The starting design was a helical minibinder of 92 residues, and it had no reliably modelled position on its target, a HEPN domain-containing protein from a Chloroflexota bacterium.

Target sequence: MEGHRLQIQEELLLAKQSRIEGNEGRARVCARRAAGAAAQGYFQKVGYGDHTGNTLESLATLKSELDLPERVLRAIEFLLQRVDLDHNLPCDVDLIDEAAIVIQYLENGLKDQLSPDS

Starting binder: MRRRIERLLREVEFYVRRVGDEWLRRQFERIKRAVERGQYKKAEQLIEEMLNAGYSLLGKIPETAPASKEDAADLIEELKELAEAARAVARA

All structures and binding outcomes here were predicted by computer, and none was measured. Each design added mutations to the current lead, the best binder up to that point.

The first design carried Leu8→Ala and Arg18→Met, both in helix 1, where neither original residue had a known partner. The pair was predicted to be unfavorable for binding. The binder still found no settled position, so contacts could not explain the decline.

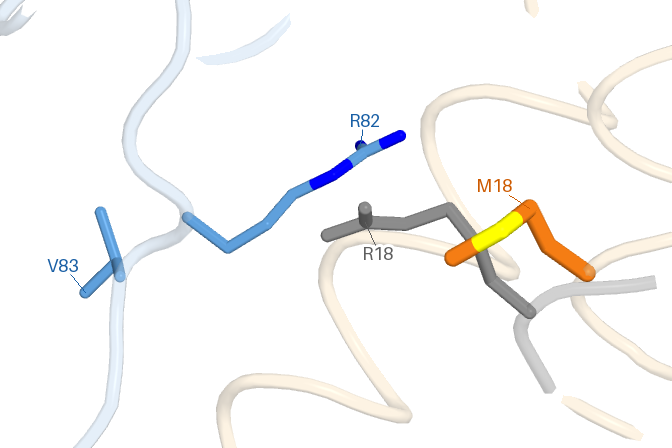
Arg18→Met near target Arg82 and Val83, with the old side chain gray, the new one orange and target residues blue. Here and below, any dashes link polar atoms that lie close in one sampled model; the text goes by what most predictions agree on, which may be fewer bonds.

Next came Arg7→Lys in helix 1 and Asp74→Leu in helix 4, again at positions with no assignable contacts. With these, the binder appeared to bind less tightly in the model. Its placement remained uncertain, and the starting design stayed the lead.

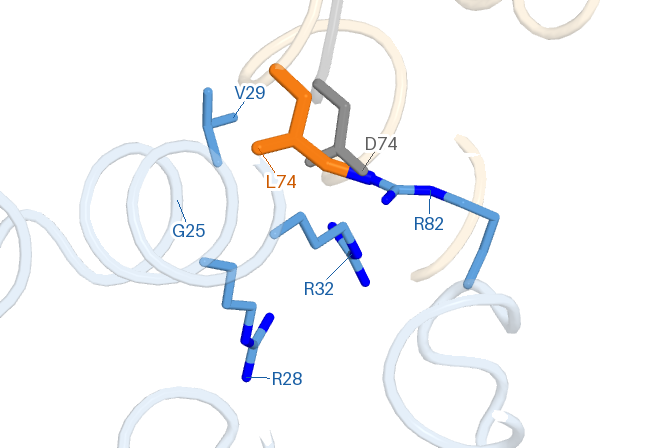
Asp74→Leu with target Arg28, Val29 and Arg32.

Arg7→Met and Glu70→Ser replaced a charged residue on each of those helices, neither with established contacts. The prediction was a large gain in affinity, and this design became the current lead. The binder now had a defined position. Met7 lay against target Arg33, while Ser70 nestled against target Arg82 and Val83 and hydrogen-bonded to the Val83 backbone. Methionine may have removed repulsion from Arg33, and the small serine may have let helix 4 approach the target loop, but their contributions could not be separated.

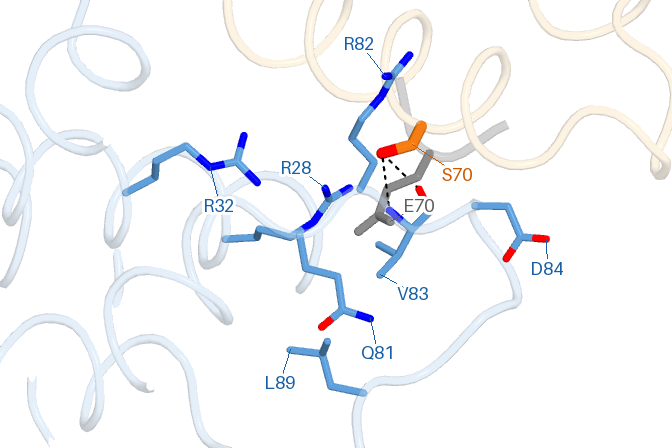
Glu70→Ser with target Arg82, Val83 and Asp84.

Glu11→Lys and Asp71→Lys reversed two charges. The binder's Glu11, in helix 1, had touched target Arg33, Asn54 and Thr55, hydrogen-bonding to both the side chain and backbone of Thr55. Asp71, in helix 4, had formed a salt bridge with target Arg82. The mutations were strongly unfavorable for predicted binding, and the defined position was lost. Lysine cannot accept hydrogen bonds as a carboxylate does, and both new charges probably faced arginines.

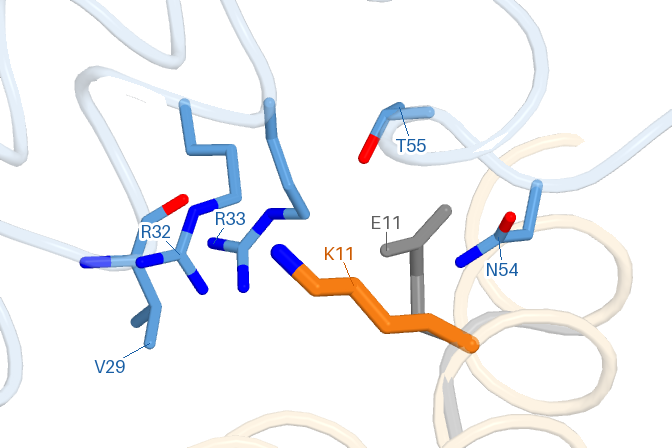
Glu11→Lys, overlaid on the lead's pose, with target Arg33, Asn54 and Thr55.

Arg4→His and Glu84→Trp altered opposite ends of the binder. Arg4 had paired with the target's Glu11, though close to the like charge of target Arg33, and Glu84 had paired with target Arg26. With these mutations, the binder was expected to bind far less tightly. No reliable complex emerged, plausibly because two salt bridges were given up together.

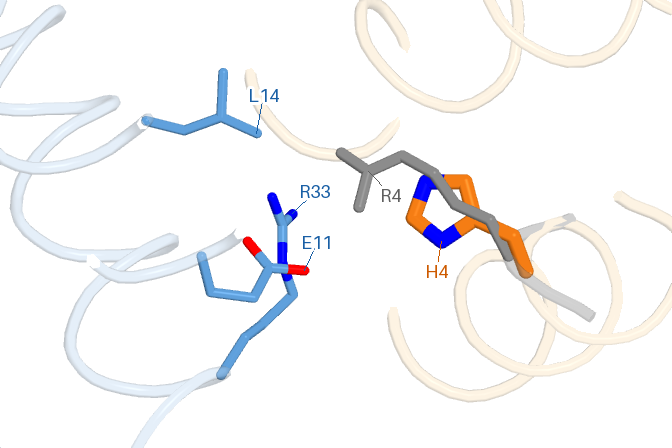
Arg4→His with target Glu11, Leu14 and Arg33.

Asp74→Ser and Lys80→Tyr both fell in helix 4. Asp74 had bridged target Arg28 and Arg32 and rested on Val29, whereas Lys80 only grazed target Arg26. The computed result was a large loss in affinity, with no dependable placement. Asp74 seemed the likelier cause, since a neutral serine cannot balance two arginines, although the mutations were not tested apart.

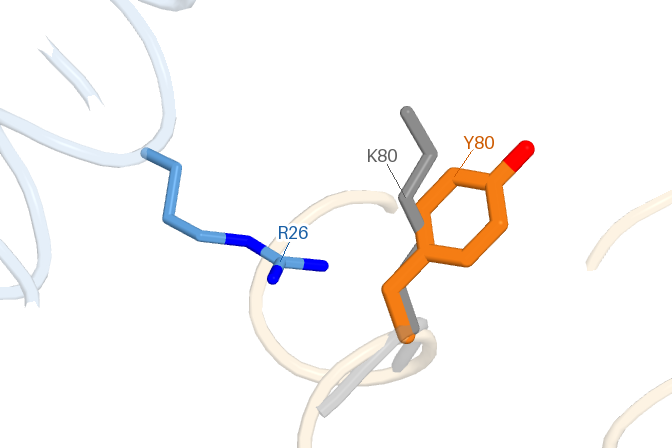
Lys80→Tyr, overlaid on the lead's pose, with target Arg26.

The next design combined Phe14→Arg with Glu84→Gln. Phe14, in helix 1, had lain across target Asn54, Leu56 and Glu57, and Glu84 had supplied the salt bridge to target Arg26. The pair was predicted to be highly unfavorable, and the model could no longer place the binder. Glutamine keeps glutamate's shape without its charge, while Arg14 added a cation opposite an already arginine-rich surface. Either could have contributed.

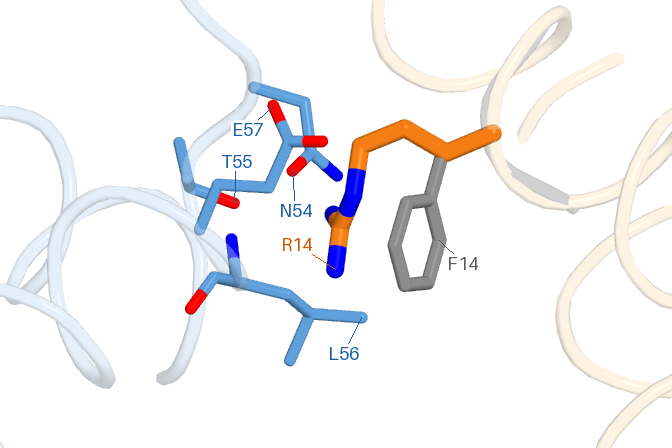
Phe14→Arg, overlaid on the lead's pose, with target Asn54, Leu56 and Glu57.

Leu58→Ile changed a helix 3 residue that brushed target Leu85, and Ser70→Asp changed the hydrogen-bonding partner of the target's Val83 backbone. With both, the modelled binder appeared to bind much less tightly and had no clear position. Despite the neighboring target Arg82, an acid may not have suited position 70, which had also been acidic in the starting design. Aspartate lacks serine's hydroxyl and is costly to bury.

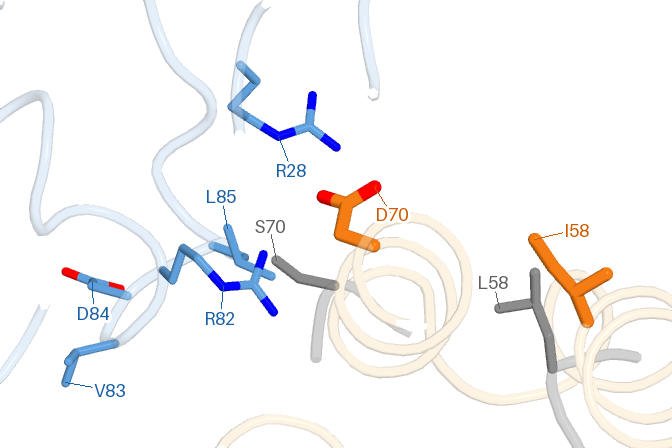
Ser70→Asp and Leu58→Ile with target Arg82, Val83 and Leu85.

Arg18→Met and Asp71→Leu replaced two neighbors of target Arg82. Arg18 had leaned on it despite their like charges, and Asp71 had formed a salt bridge with it. Predicted affinity fell steeply, and the binding arrangement became uncertain. Any relief of repulsion was presumably outweighed by the lost salt bridge or by losing Arg18's own contact.

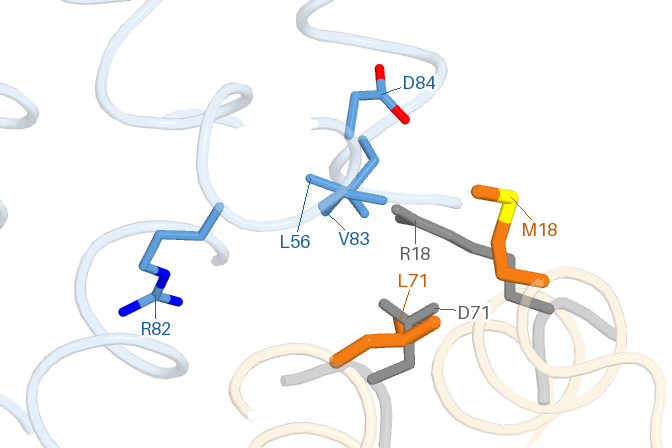
Arg18→Met and Asp71→Leu with target Leu56 and Arg82.

Phe14→Leu reduced the side chain covering target Asn54, Leu56 and Glu57, and Lys80→Glu reversed a charge at the fringe of target Arg26. These were computed to be very unfavorable for binding, leaving no stable placement. The earlier contacts offered little explanation, since leucine is still hydrophobic and glutamate might have attracted Arg26.

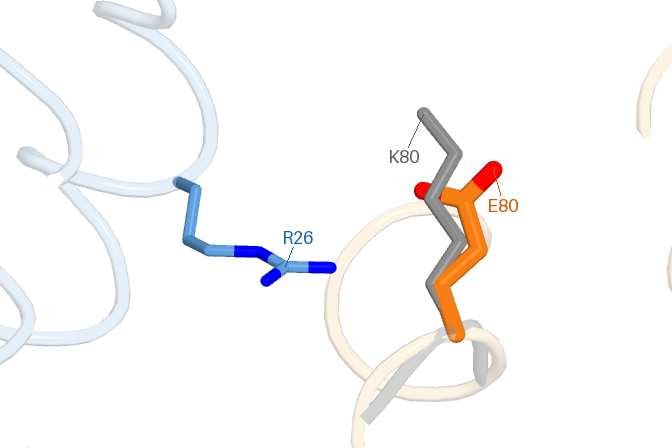
Lys80→Glu, overlaid on the lead's pose, with target Arg26.

Leu8→Trp and Ser70→Gln enlarged two side chains. Leu8 had only skimmed target Arg33, and Ser70 had sat against target Arg82 and Val83. With this pair, the binder was predicted to bind less tightly, and it shifted on the target. Trp8 reached target Arg33, but Gln70 lay on target Arg28, without the Val83 hydrogen bond. Binder Arg18 and Glu77 gained hydrogen bonds to the target's Leu80 backbone and Asn23, respectively, while Arg4 lost its salt bridge and Met7 left Arg33. The added bulk probably did not fit the earlier arrangement.

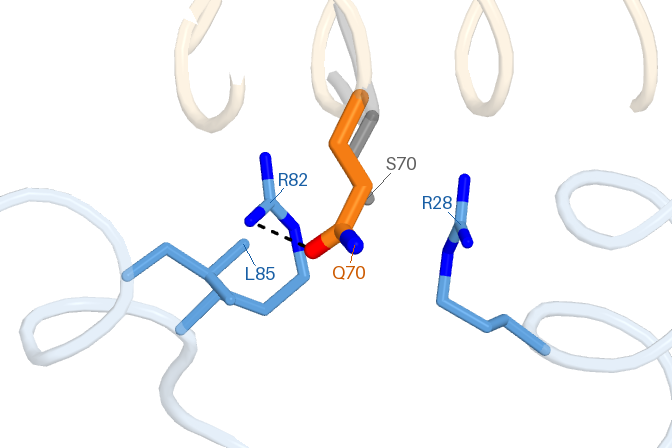
Ser70→Gln, with the old binder overlaid on the new pose, near target Arg28, Arg82 and Leu85.

Phe14→Tyr added a hydroxyl to the ring lying on target Asn54, Leu56 and Glu57, and Glu84→Lys reversed the partner of target Arg26. The model indicated a loss in affinity. Tyr14 kept the same neighbors, but Lys84 now faced Arg26 with a like charge. Binder Glu81 gained a salt bridge to Arg26 while losing one to target Arg33. The charge reversal was therefore the more likely cause.

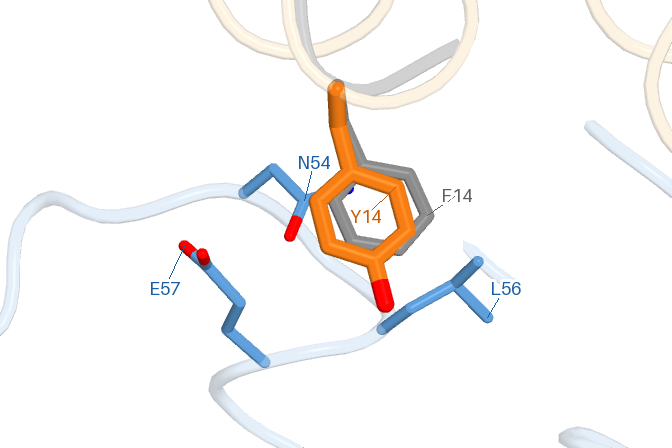
Phe14→Tyr with target Asn54, Leu56 and Glu57.

Ala73→Ser, at a helix 4 position in faint contact with target Leu85, was paired with Glu84→Lys, again opposite target Arg26. The combination was predicted to be strongly unfavorable, and the binder had no trustworthy position. Lys84 had been compatible with a defined complex alongside Tyr14, so it probably did not act alone. Serine's weaker preference for helices may have added to the cost.

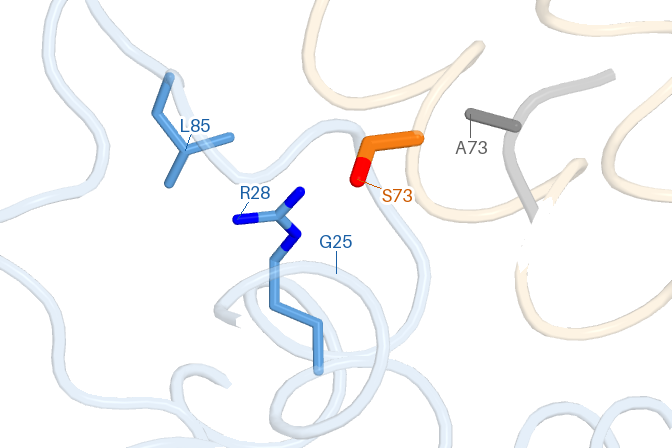
Ala73→Ser with target Gly25, Arg28 and Leu85.

Glu11→Ser shortened the binder residue that hydrogen-bonded to target Thr55, and Arg18→Phe put a ring where arginine had met target Arg82. With these, the binder was expected to bind far less tightly. It could not be placed reliably, perhaps because serine was too short to reach Thr55 and had no charge to complement target Arg33.

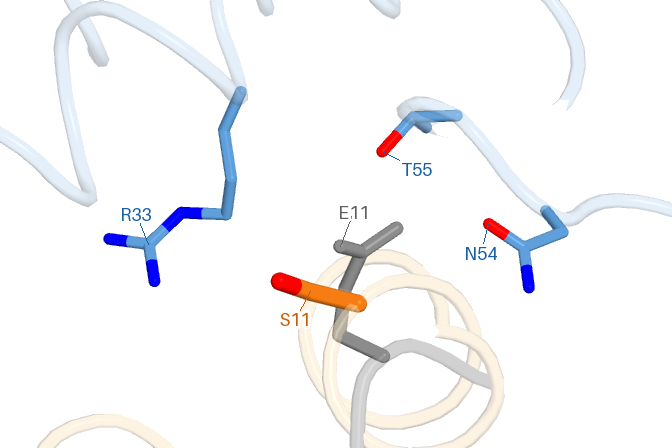
Glu11→Ser with target Arg33, Asn54 and Thr55.

Phe14→Arg was then combined with Glu84→Ser, replacing the ring beside target Leu56 and the acid paired with target Arg26. The calculation gave a large loss in affinity and no defined complex. This echoed the design with Arg14 and Gln84, but both had added a cation and removed an acid, so the responsible position remained unclear.

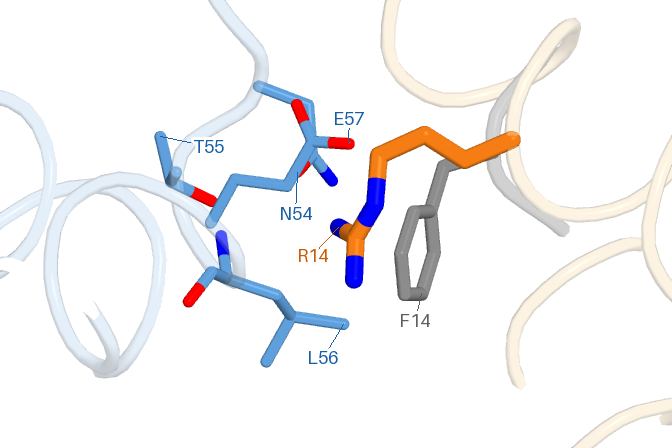
Phe14→Arg, overlaid on the lead's pose, with target Asn54, Leu56 and Glu57.

Phe14→Glu and Ala67→Glu introduced two acids. Phe14 had covered target Asn54, Leu56 and Glu57, and Ala67, in helix 4, had scarcely reached target Arg82. The pair was highly favorable for predicted binding and became the current lead. Glu67 lay along Arg82 and formed a salt bridge with it. Glu14 still touched Asn54 and Leu56, though near the like charge of Glu57. Binder Arg18 moved its packing from Arg82 to Leu56, and Glu81 gained a salt bridge to target Arg26. The bridge to Arg82 offered the simplest explanation, although Glu67 was never tested alone. Position 14 evidently did not require a ring.

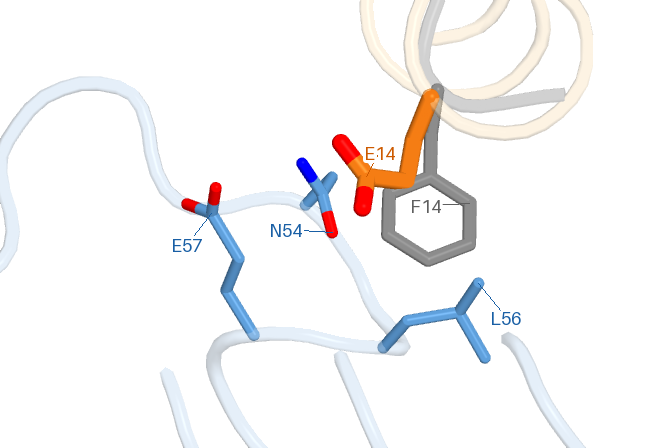
Phe14→Glu with target Asn54, Leu56 and Glu57.

Glu11→Arg and Ser70→Lys placed long cations at the binder positions that had hydrogen-bonded to target Thr55 and Val83. With them, the modelled binder appeared to bind much less tightly and lost its defined position. Both probably broke hydrogen bonds while bringing positive charge toward target Arg33 and Arg82.

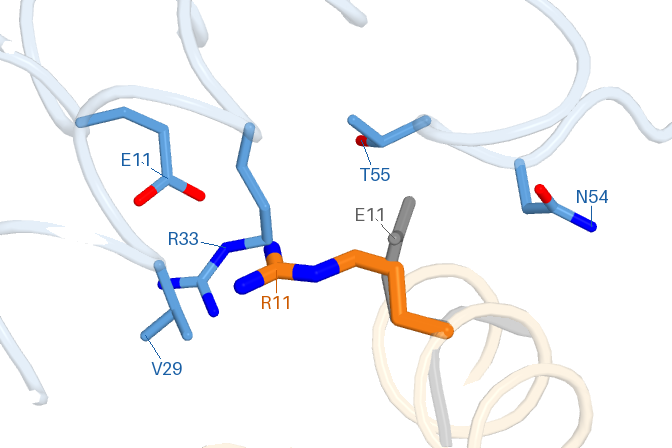
Glu11→Arg, overlaid on the lead's pose, with target Arg33, Asn54 and Thr55.

Ser68→Thr and Glu81→Asp were conservative mutations in helix 4. Ser68 had no consistent target contact. Glu81 had rested on target Arg26 and bridged it and Arg33, but lay near the target's Glu11. The prediction was a gain in affinity, and both mutations were kept. Thr68 also made no consistent contact, while Asp81 retained both salt bridges without the close approach to that glutamate, so the shorter acid may have eased repulsion. Elsewhere, binder Arg10 gained a hydrogen bond to the target's Thr52 backbone, Glu63 came near the like charge of target Asp86, and Glu78 stopped packing against target Arg33.

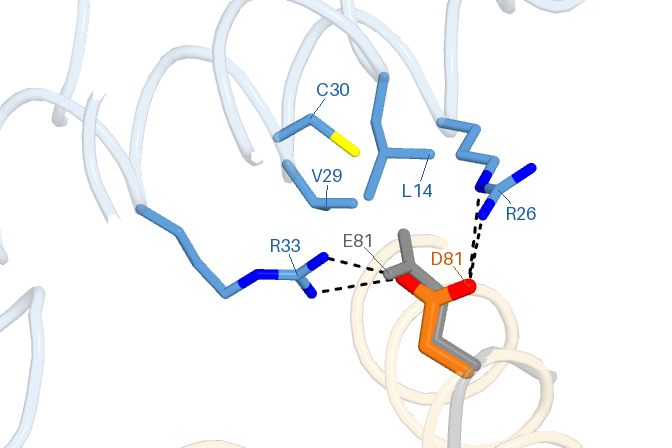
Glu81→Asp with target Arg26, Val29 and Arg33.

This design was the best overall, with a confidently modelled interface and far stronger predicted binding than the start. It carried Arg7→Met, Phe14→Glu, Ala67→Glu, Ser68→Thr, Glu70→Ser and Glu81→Asp.

Final binder: MRRRIEMLLREVEEYVRRVGDEWLRRQFERIKRAVERGQYKKAEQLIEEMLNAGYSLLGKIPETAPETKSDAADLIEELKDLAEAARAVARA

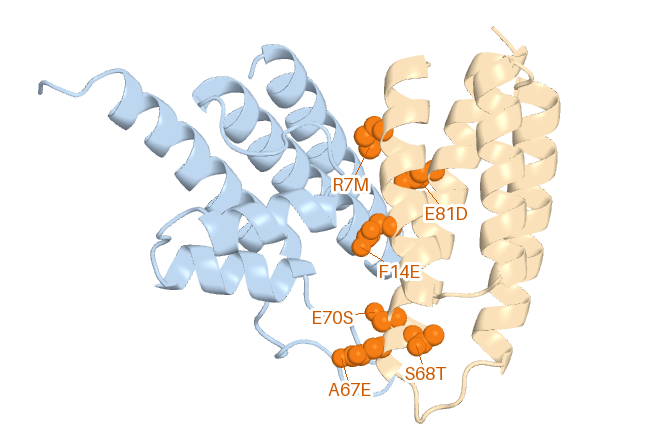
The whole final complex, with the target pale blue, the binder pale orange and side chains that differ from the start as orange spheres.

Above all, the predictions favored a row of acids along the binder's helix 4, matched to the target's arginines. Glu67 and Asp71 met Arg82, Asp74 met Arg28 and Arg32, Glu78 and Asp81 met Arg33, and Asp81 and Glu84 met Arg26. Within that row, position 70 did best with a small, neutral serine that hydrogen-bonded to the target's Val83 backbone.

On helix 1, they favored glutamate at 11 for target Thr55, the hydrophobic Met7 and Leu8 against target Arg33, and Arg4 opposite the target's Glu11. Binder Glu14, Tyr15 and Arg18 gathered around target Leu56, with Tyr15 also hydrogen-bonding to target Arg32.

Because mutations came in pairs, individual preferences remained inferences. The predictions nevertheless consistently disfavored designs that removed the acid at binder position 11, 71, 74 or 84, put arginine at 14, or placed a larger or charged side chain at 70.